Q: The target is the protein CBR-TTR-38 from Rhabditidae, possibly a single domain of it: MEFPIFLYFLLPLVFTFRDQIVGVRGKLTCNNRLLQGATIRLIEKNYIGPDVILAENKTNFQGSYEVVGKGRGMLEMNVFLRMFHDCDDKVIPCQRTVSLRIPSTYITRGTTVNNYFDAGTMNMAFRYPDEQRSCTDRIFS

The starting nanobody, numbered sequentially along its chain, is: QVQLQESGGGLVQAGGSLRLSCAVSGITFSSSTLYWYRQAPGKQRELVAIILPAGVTIYADSAKGRFTISRDNTKNTVYLQMDNLKPEDTAVYYCNAASDVGDYWGQGTQVTVSS

This is the structural model for those sequences.
């Protein structure tokens, strides 16, 4: 019966070590205009099971965004920045989607972001390699 | 005033290598996203490579495995190392910087790959 007290103290430490956090900043443009209202997601990609949305925001009227994603697990998260937009997307249905993998050096154990990933200013009028279209994140806007 | 100046183009035989440079002034280079484009005669301008401030790189399919984009924030310069060049890589290569105040283009540098 001695282990319940030690286990009680060890459980919070294990749960704390499982915490992971990542912060991302950037700005989107569409040629010479600021791209307001684009959806920004941080996605955890898993080998088994569905992708997990860690955070979501929209670009403001300056085209800027900040997202902070939190997750839990013993394995390091595999995090993607996903940007959904309609820049130069005349009558084509569903949104253009650009995904970038976040380098693991920006994923911090704990609850505080140490170093934000700066995606910089991206012009979404350019066609990005491996970009896709997605209807699941925006249904008939 | 913003200036982008490409250099390093020229004539090279198929299978050879070139390194393009683009010197950038008049913007905060360390926070800018930098692009290489190319335009062959009679074709539309196409993306080749992108480098973000954090050093993440994105390549067009035609460039993957052969081209390497890099940046030197101390020299405000972006590079494109082009290896195993092919005649279809013949084009004018342009650098571009995306900033809060707009997109800026260089004048371009000619790359010609002979068979």
């Amino acid at each position: 019966m001695e282990f319940p007290i030690f286990l009680y103290f060890l459980l919070p430490l294990v749960f704390t070590f499982r915490d992971q956090i990542v912060g991302v900043r950037g700005k989107l443009t569409c040629n010479n205009r600021l791209l307001q209202g684009a959806t920004i997601r941080l996605i955890e990609k898993n080998y088994i099971g569905p992708d997990v949305i860690l955070a979501e925001n929209k670009t403001n009227f300056q085209g800027s965004y900040e997202v902070v994603g939190k997750g839990r697990g013993m394995l390091e998260m595999n995090v993607f920045l996903r940007m959904f937009h309609d820049c130069d997307d005349k009558v084509i249905p569903c949104q253009r989607t650009v995904s970038l993998r976040i380098p693991s050096t920006y994923i911090t154990r704990g609850t505080t972001v140490n170093n934000y990933f700066d995606a910089g200013t991206m012009n979404m009028a350019f066609r990005y390699p491996d970009e896709q279209r997605s209807c699941t994140d925006r249904i008939f806007s | 005033q913003v200036q982008l100046q490409e250099s390093g183009g020229g004539l090279v035989q198929a299978g050879g290598s070139l390194r393009l440079s683009c010197a950038v002034s008049g913007i905060t280079f360390s926070s800018s996203t930098l692009y290489w484009y190319r335009q062959a005669p009679g074709k539309q301008r196409e993306l080749v490579a992108i480098i973000l401030p954090a050093g993440v790189t994105i390549y067009a399919d035609s460039a993957k495995g052969r081209f390497t984009i890099s940046r030197d924030n101390t020299k405000n310069t972006v590079y494109l190392q082009m290896d195993n060049l092919k005649p279809e890589d013949t084009a004018v290569y342009y650098c571009n910087a995306a900033s809060d105040v707009g997109d800026y283009w260089g004048q371009g540098t000619q790359v010609t790959v002979s068979s």

A: Every structure and binding effect discussed here is computed rather than measured.

Q: How does Ile58 to Asp, in the binder's CDR2, rate as a modification?

A: Very harmful, the predictions say. Ile58 rests against the target's Leu100 and Pro129, while the Asp design cannot be placed reliably. A charge probably suits this nonpolar patch poorly. The starting design remains the reference, the one each substitution builds on and is compared with.

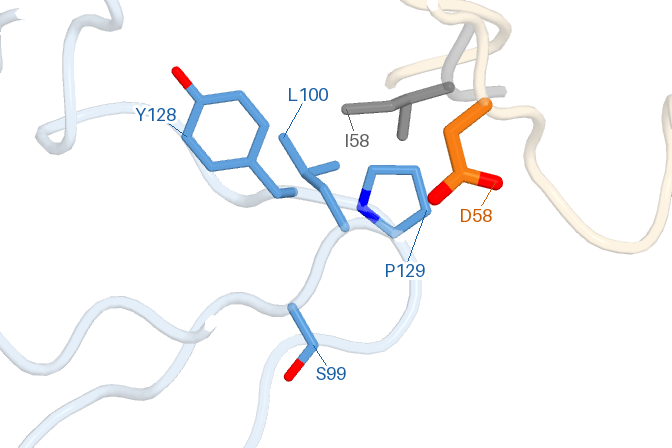
Ile58 to Asp near the target's Leu100, Tyr128 and Pro129, with the old side chain gray, the new one orange and target residues blue. Here and below, any dashes link polar atoms that lie close in one sampled model; the discussion ignores those that don't recur across predictions.

Q: If Ser99 to Asn were adopted in CDR3, would it be worth keeping?

A: No, predicted binding declines. Both residues only graze the target's Thr121, but the binder's Leu47 leaves target Pro129, and its Asp103 loses a hydrogen bond to target Asn123. The larger side chain may shift how the binder sits.

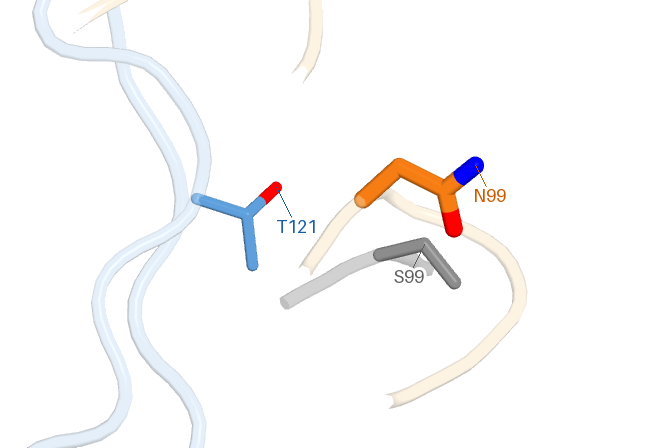
Ser99 to Asn beside the target's Thr121.

Q: Is Ile50 to Arg, in CDR2, a gain, a loss or neutral?

A: A large predicted loss. Ile50 lies against the target's Tyr128, and with Arg no dependable arrangement emerges. A long, charged side chain is probably hard to accommodate there.

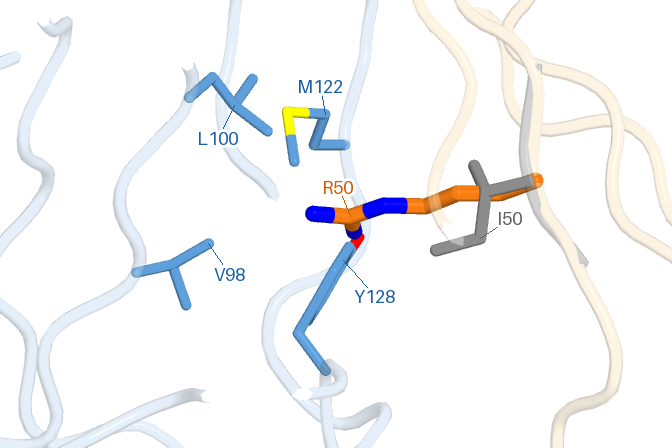
Ile50 to Arg, laid onto the earlier design's pose, with the target's Val98, Leu100, Met122 and Tyr128.

Q: Say we engineer Ser99 to Thr. Does binding change?

A: No real change is predicted. Thr brushes the target's Thr29 as well as Thr121, and the binder's Asp103 gains contact with target Phe126. The extra methyl group seems tolerated, but is not carried forward.

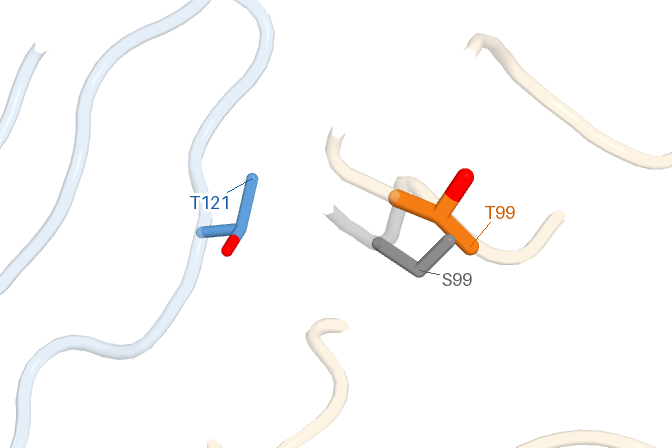
Ser99 to Thr next to the target's Thr121.

Q: After Asp103 to Leu in CDR3, does the binder attach better?

A: No, about as before in the model. Asp hydrogen-bonds to the target's Asn123, whereas Leu leans on Asn31 and Asn123. The new packing may offset the lost bond. Asp103 stays.

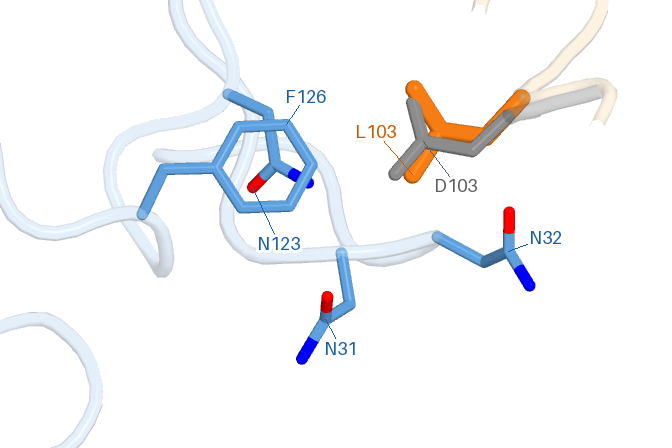
Asp103 to Leu among the target's Asn31, Asn32, Asn123 and Phe126.

Q: Does Thr33 to Asn, in CDR1, weaken or strengthen the grip?

A: It weakens the predicted grip sharply. Thr33 hydrogen-bonds to the backbone of the target's Thr121, and the Asn design has no trustworthy position on the target. Asn can form hydrogen bonds too, so reach and shape probably matter here.

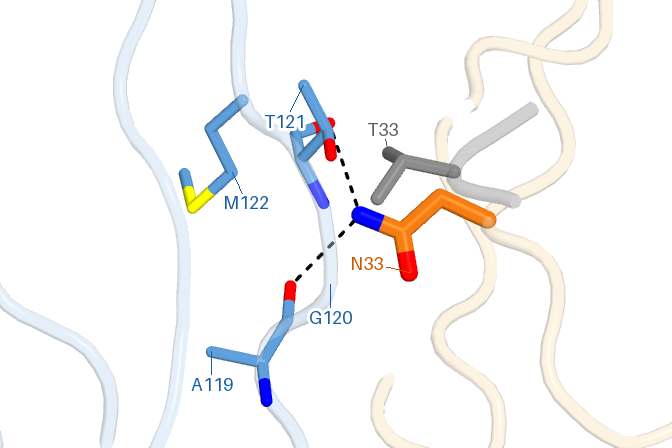
Thr33 to Asn facing the target's Ala119, Gly120, Thr121 and Met122.

Q: How does Ala54 to Val, in CDR2, rate?

A: Most likely neutral for predicted binding. Val keeps Ala's contact with the target's Phe117 and adds Tyr106 and Asp118. However, the binder's Leu52 comes off target Met122 and its Pro53 off Asp118, so gains and losses may cancel. Ala54 stays.

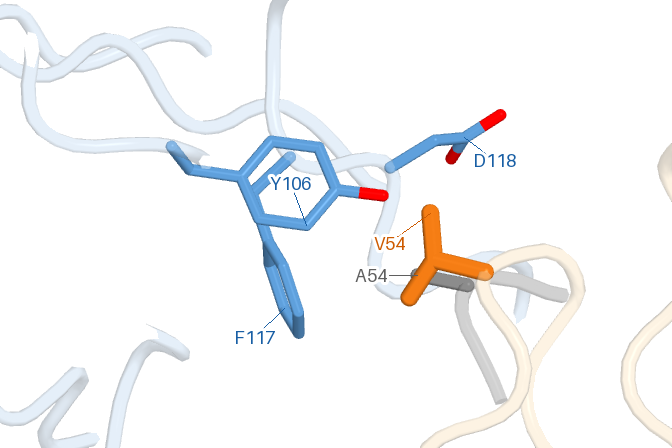
Ala54 to Val with the target's Tyr106, Phe117 and Asp118.

Q: Would Thr33 to Arg be worth keeping?

A: No, predicted binding falls steeply. Thr's hydrogen bond to the target's Thr121 backbone gives way to a complex too uncertain to read. Together with the Asn result, this suggests a close fit that favors Thr's compact shape.

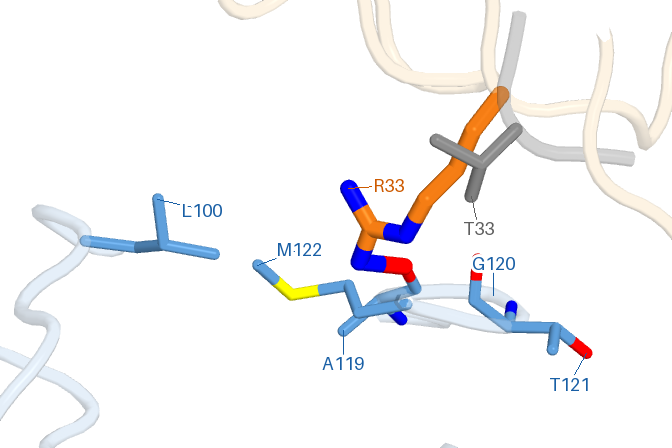
Thr33 to Arg near the target's Leu100 and Ala119 through Met122.

Q: Is Ser99 to Ala a gain, a loss or neutral?

A: Neutral, by prediction. Ala lightly touches the target's Thr29 and Thr121, while the binder's Asp100 loses its hydrogen bond to Thr121. The Ser hydroxyl appears dispensable. The reference is still the starting design.

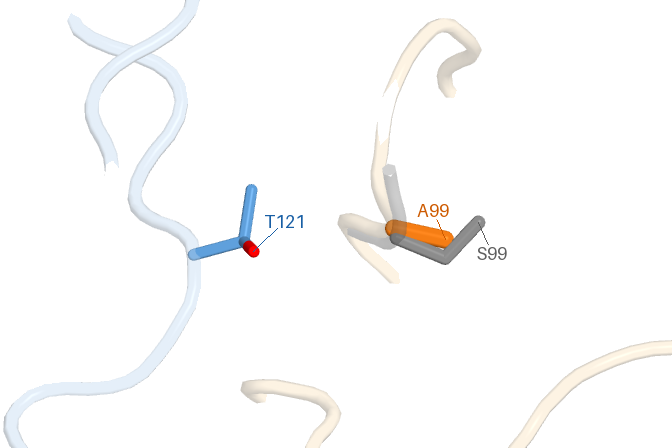
Ser99 to Ala beside the target's Thr121.

Q: Say we put Pro53 to Phe into CDR2. Gain, loss or no real change?

A: A predicted gain. Pro lies against the target's Asp118, Ala119 and Gly120, and Phe against Asp118 alone, but the binder's Ser31 and Thr33 now form backbone-to-backbone hydrogen bonds with target Thr121. The substitution may let CDR1 settle against that strand. This design becomes the reference.

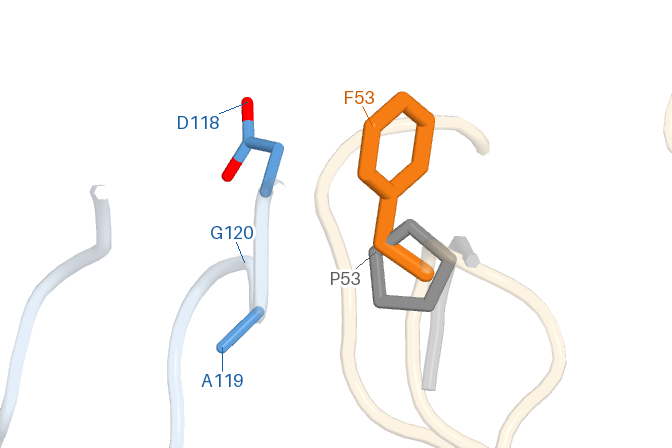
Pro53 to Phe by the target's Asp118, Ala119 and Gly120.

Q: With Ala98 to Asn in CDR3, does the binder attach better?

A: No, it is predicted to attach much less well. Ala only skims the target's Thr121 and Asn123, while Asn presses on Thr121. The binder's Thr33 loses its backbone pairing with Thr121, and its Tyr35 loses both the hydrogen bond to the Asn123 backbone and its packing against Tyr128. The added bulk may wedge the surfaces apart.

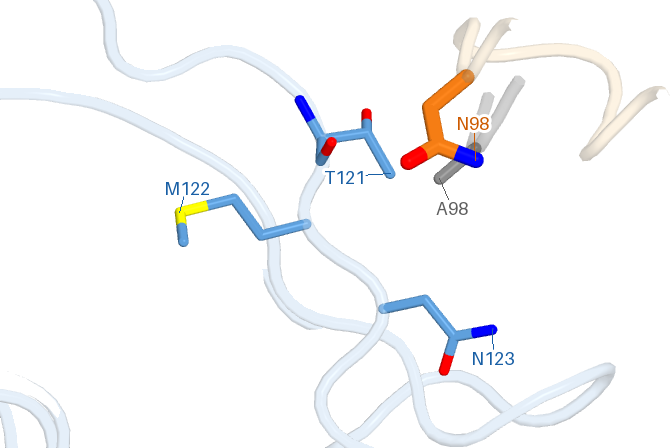
Ala98 to Asn opposite the target's Thr121, Met122 and Asn123.

Q: With Phe53 in place, does Ser99 to Thr weaken or strengthen the grip?

A: It strengthens the modelled grip. Ser and Thr both graze the target's Thr29 and Thr121, so the contacts do not explain it. The same substitution was neutral alongside Pro53, so its value seems to depend on context. The design with Phe53 and Thr99 becomes the reference.

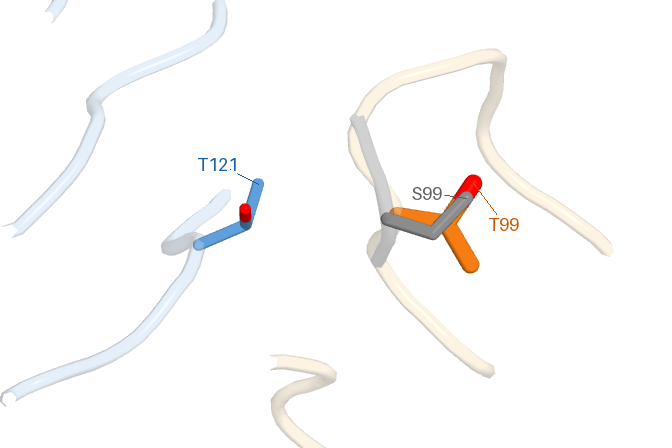
Ser99 to Thr near the target's Thr121.

Q: How does Thr99 to Leu rate?

A: Harmful, according to the prediction. Leu still brushes the target's Thr121 but no longer Thr29, and the backbone of the binder's Asp103 loses a hydrogen bond to target Asn32. As with Asn, a side chain larger than Thr may disturb the loop.

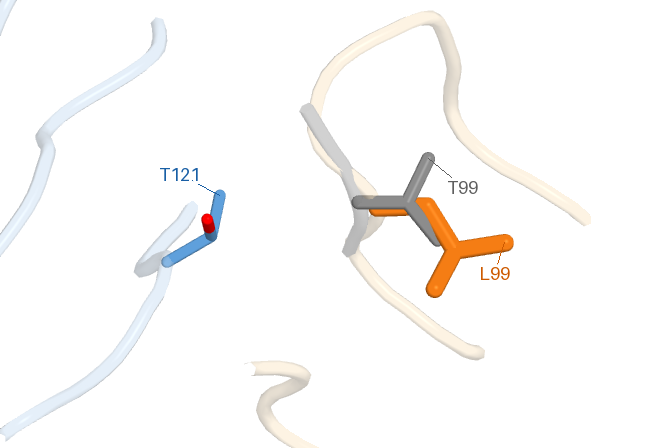
Thr99 to Leu beside the target's Thr121.

Q: Would Asp100 to Asn, in CDR3, be worth adopting?

A: Not especially; predicted binding barely changes. Asn keeps the hydrogen bond to the target's Thr121 but gives up Asp's salt bridge and packing with Lys27. That charge pair apparently contributes little. Asp100 stays.

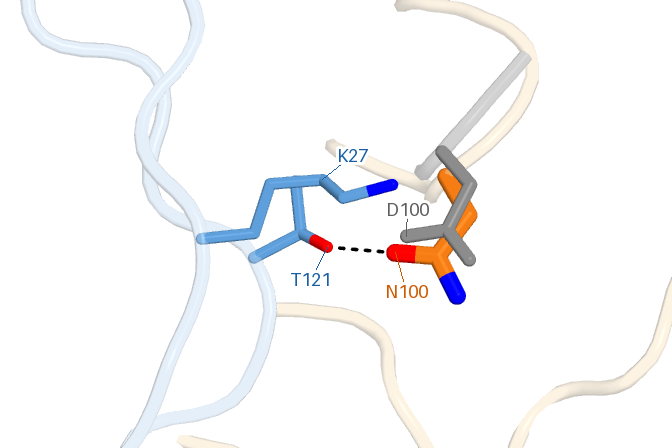
Asp100 to Asn with the target's Lys27 and Thr121.

Q: Is Gly102 to Glu, in CDR3, a gain, a loss or neutral?

A: A large loss in predicted binding. Either residue makes only glancing contact with the target's Asn32, yet the binder's Thr33 loses its backbone pairing with target Thr121. The local contacts do not explain this, though the loop may need glycine's backbone freedom.

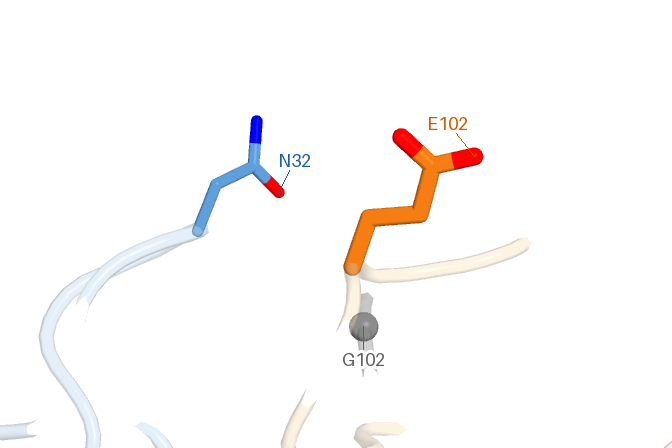
Gly102 to Glu near the target's Asn32.

Q: Say we engineer Phe53 to Asn. What happens to binding?

A: A large loss is predicted. Asn still lies against the target's Asp118, but the binder's Ser31 and Thr33 lose their backbone pairing with target Thr121, and its Asp103 loses the bond to Asn32. Merely avoiding proline is therefore not enough, and Phe's bulk or nonpolar ring probably helps hold the arrangement.

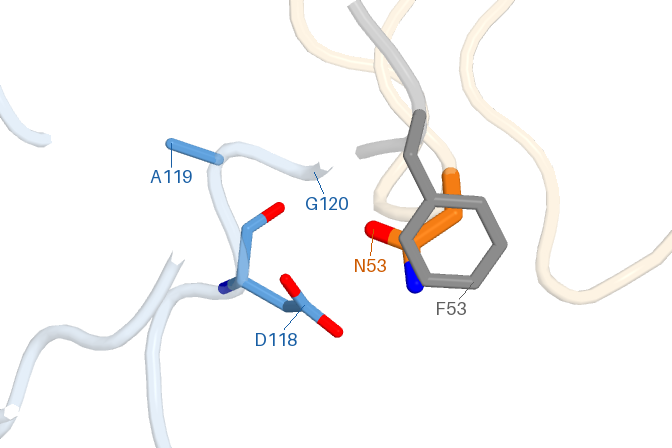
Phe53 to Asn by the target's Asp118, Ala119 and Gly120.

Q: After Ile50 to Leu, does the binder attach better?

A: No, it is expected to attach about as before. Leu sits against the target's Tyr128 just as Ile does. Set beside the Arg result, this suggests that a nonpolar side chain of this size matters more than its branching. Ile50 stays.

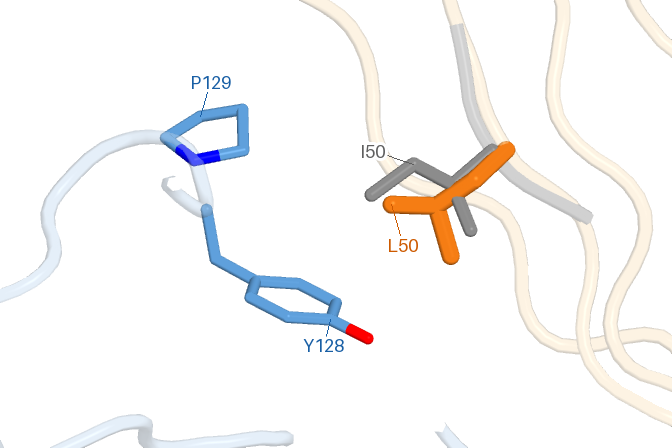
Ile50 to Leu with the target's Tyr128 and Pro129.

Q: Which design comes out best overall?

A: The one carrying Pro53 to Phe and Ser99 to Thr. It is predicted to bind far better than the starting design, with a confidently modelled interface: QVQLQESGGGLVQAGGSLRLSCAVSGITFSSSTLYWYRQAPGKQRELVAIILFAGVTIYADSAKGRFTISRDNTKNTVYLQMDNLKPEDTAVYYCNAATDVGDYWGQGTQVTVSS

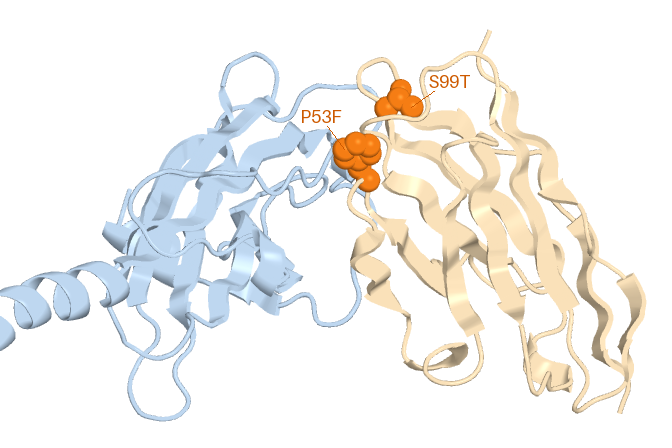
The whole final complex, with the target pale blue, the binder pale orange and the side chains that differ from the start as orange spheres.

Q: What does this target want from a binder?

A: The predictions favor close pairing with the target strand running from Thr121 to Asn123. The binder's Ser31 and Thr33 bond to the Thr121 backbone, and its Tyr35 to the Asn123 backbone. Thr is preferred at 33 over Asn or Arg, and Phe at 53, over Pro or Asn, appears to support the pairing.

They also favor nonpolar side chains beside that strand: Ile or Leu at binder position 50 against target Tyr128, and Ile at 58 against Leu100 and Pro129. The binder's Tyr35, Tyr37 and Trp105 meet target Phe126, though substitutions there are untested.

In CDR3, the predictions favor small residues: Ala at 98, Thr at 99 and Gly at 102. Positions 100 and 103 are more forgiving, accepting Asn and Leu respectively, and 54 in CDR2 accepts Val. The changes to avoid are charge at 50 or 58, extra bulk at 33, 98, 99 or 102, and a small polar residue at 53.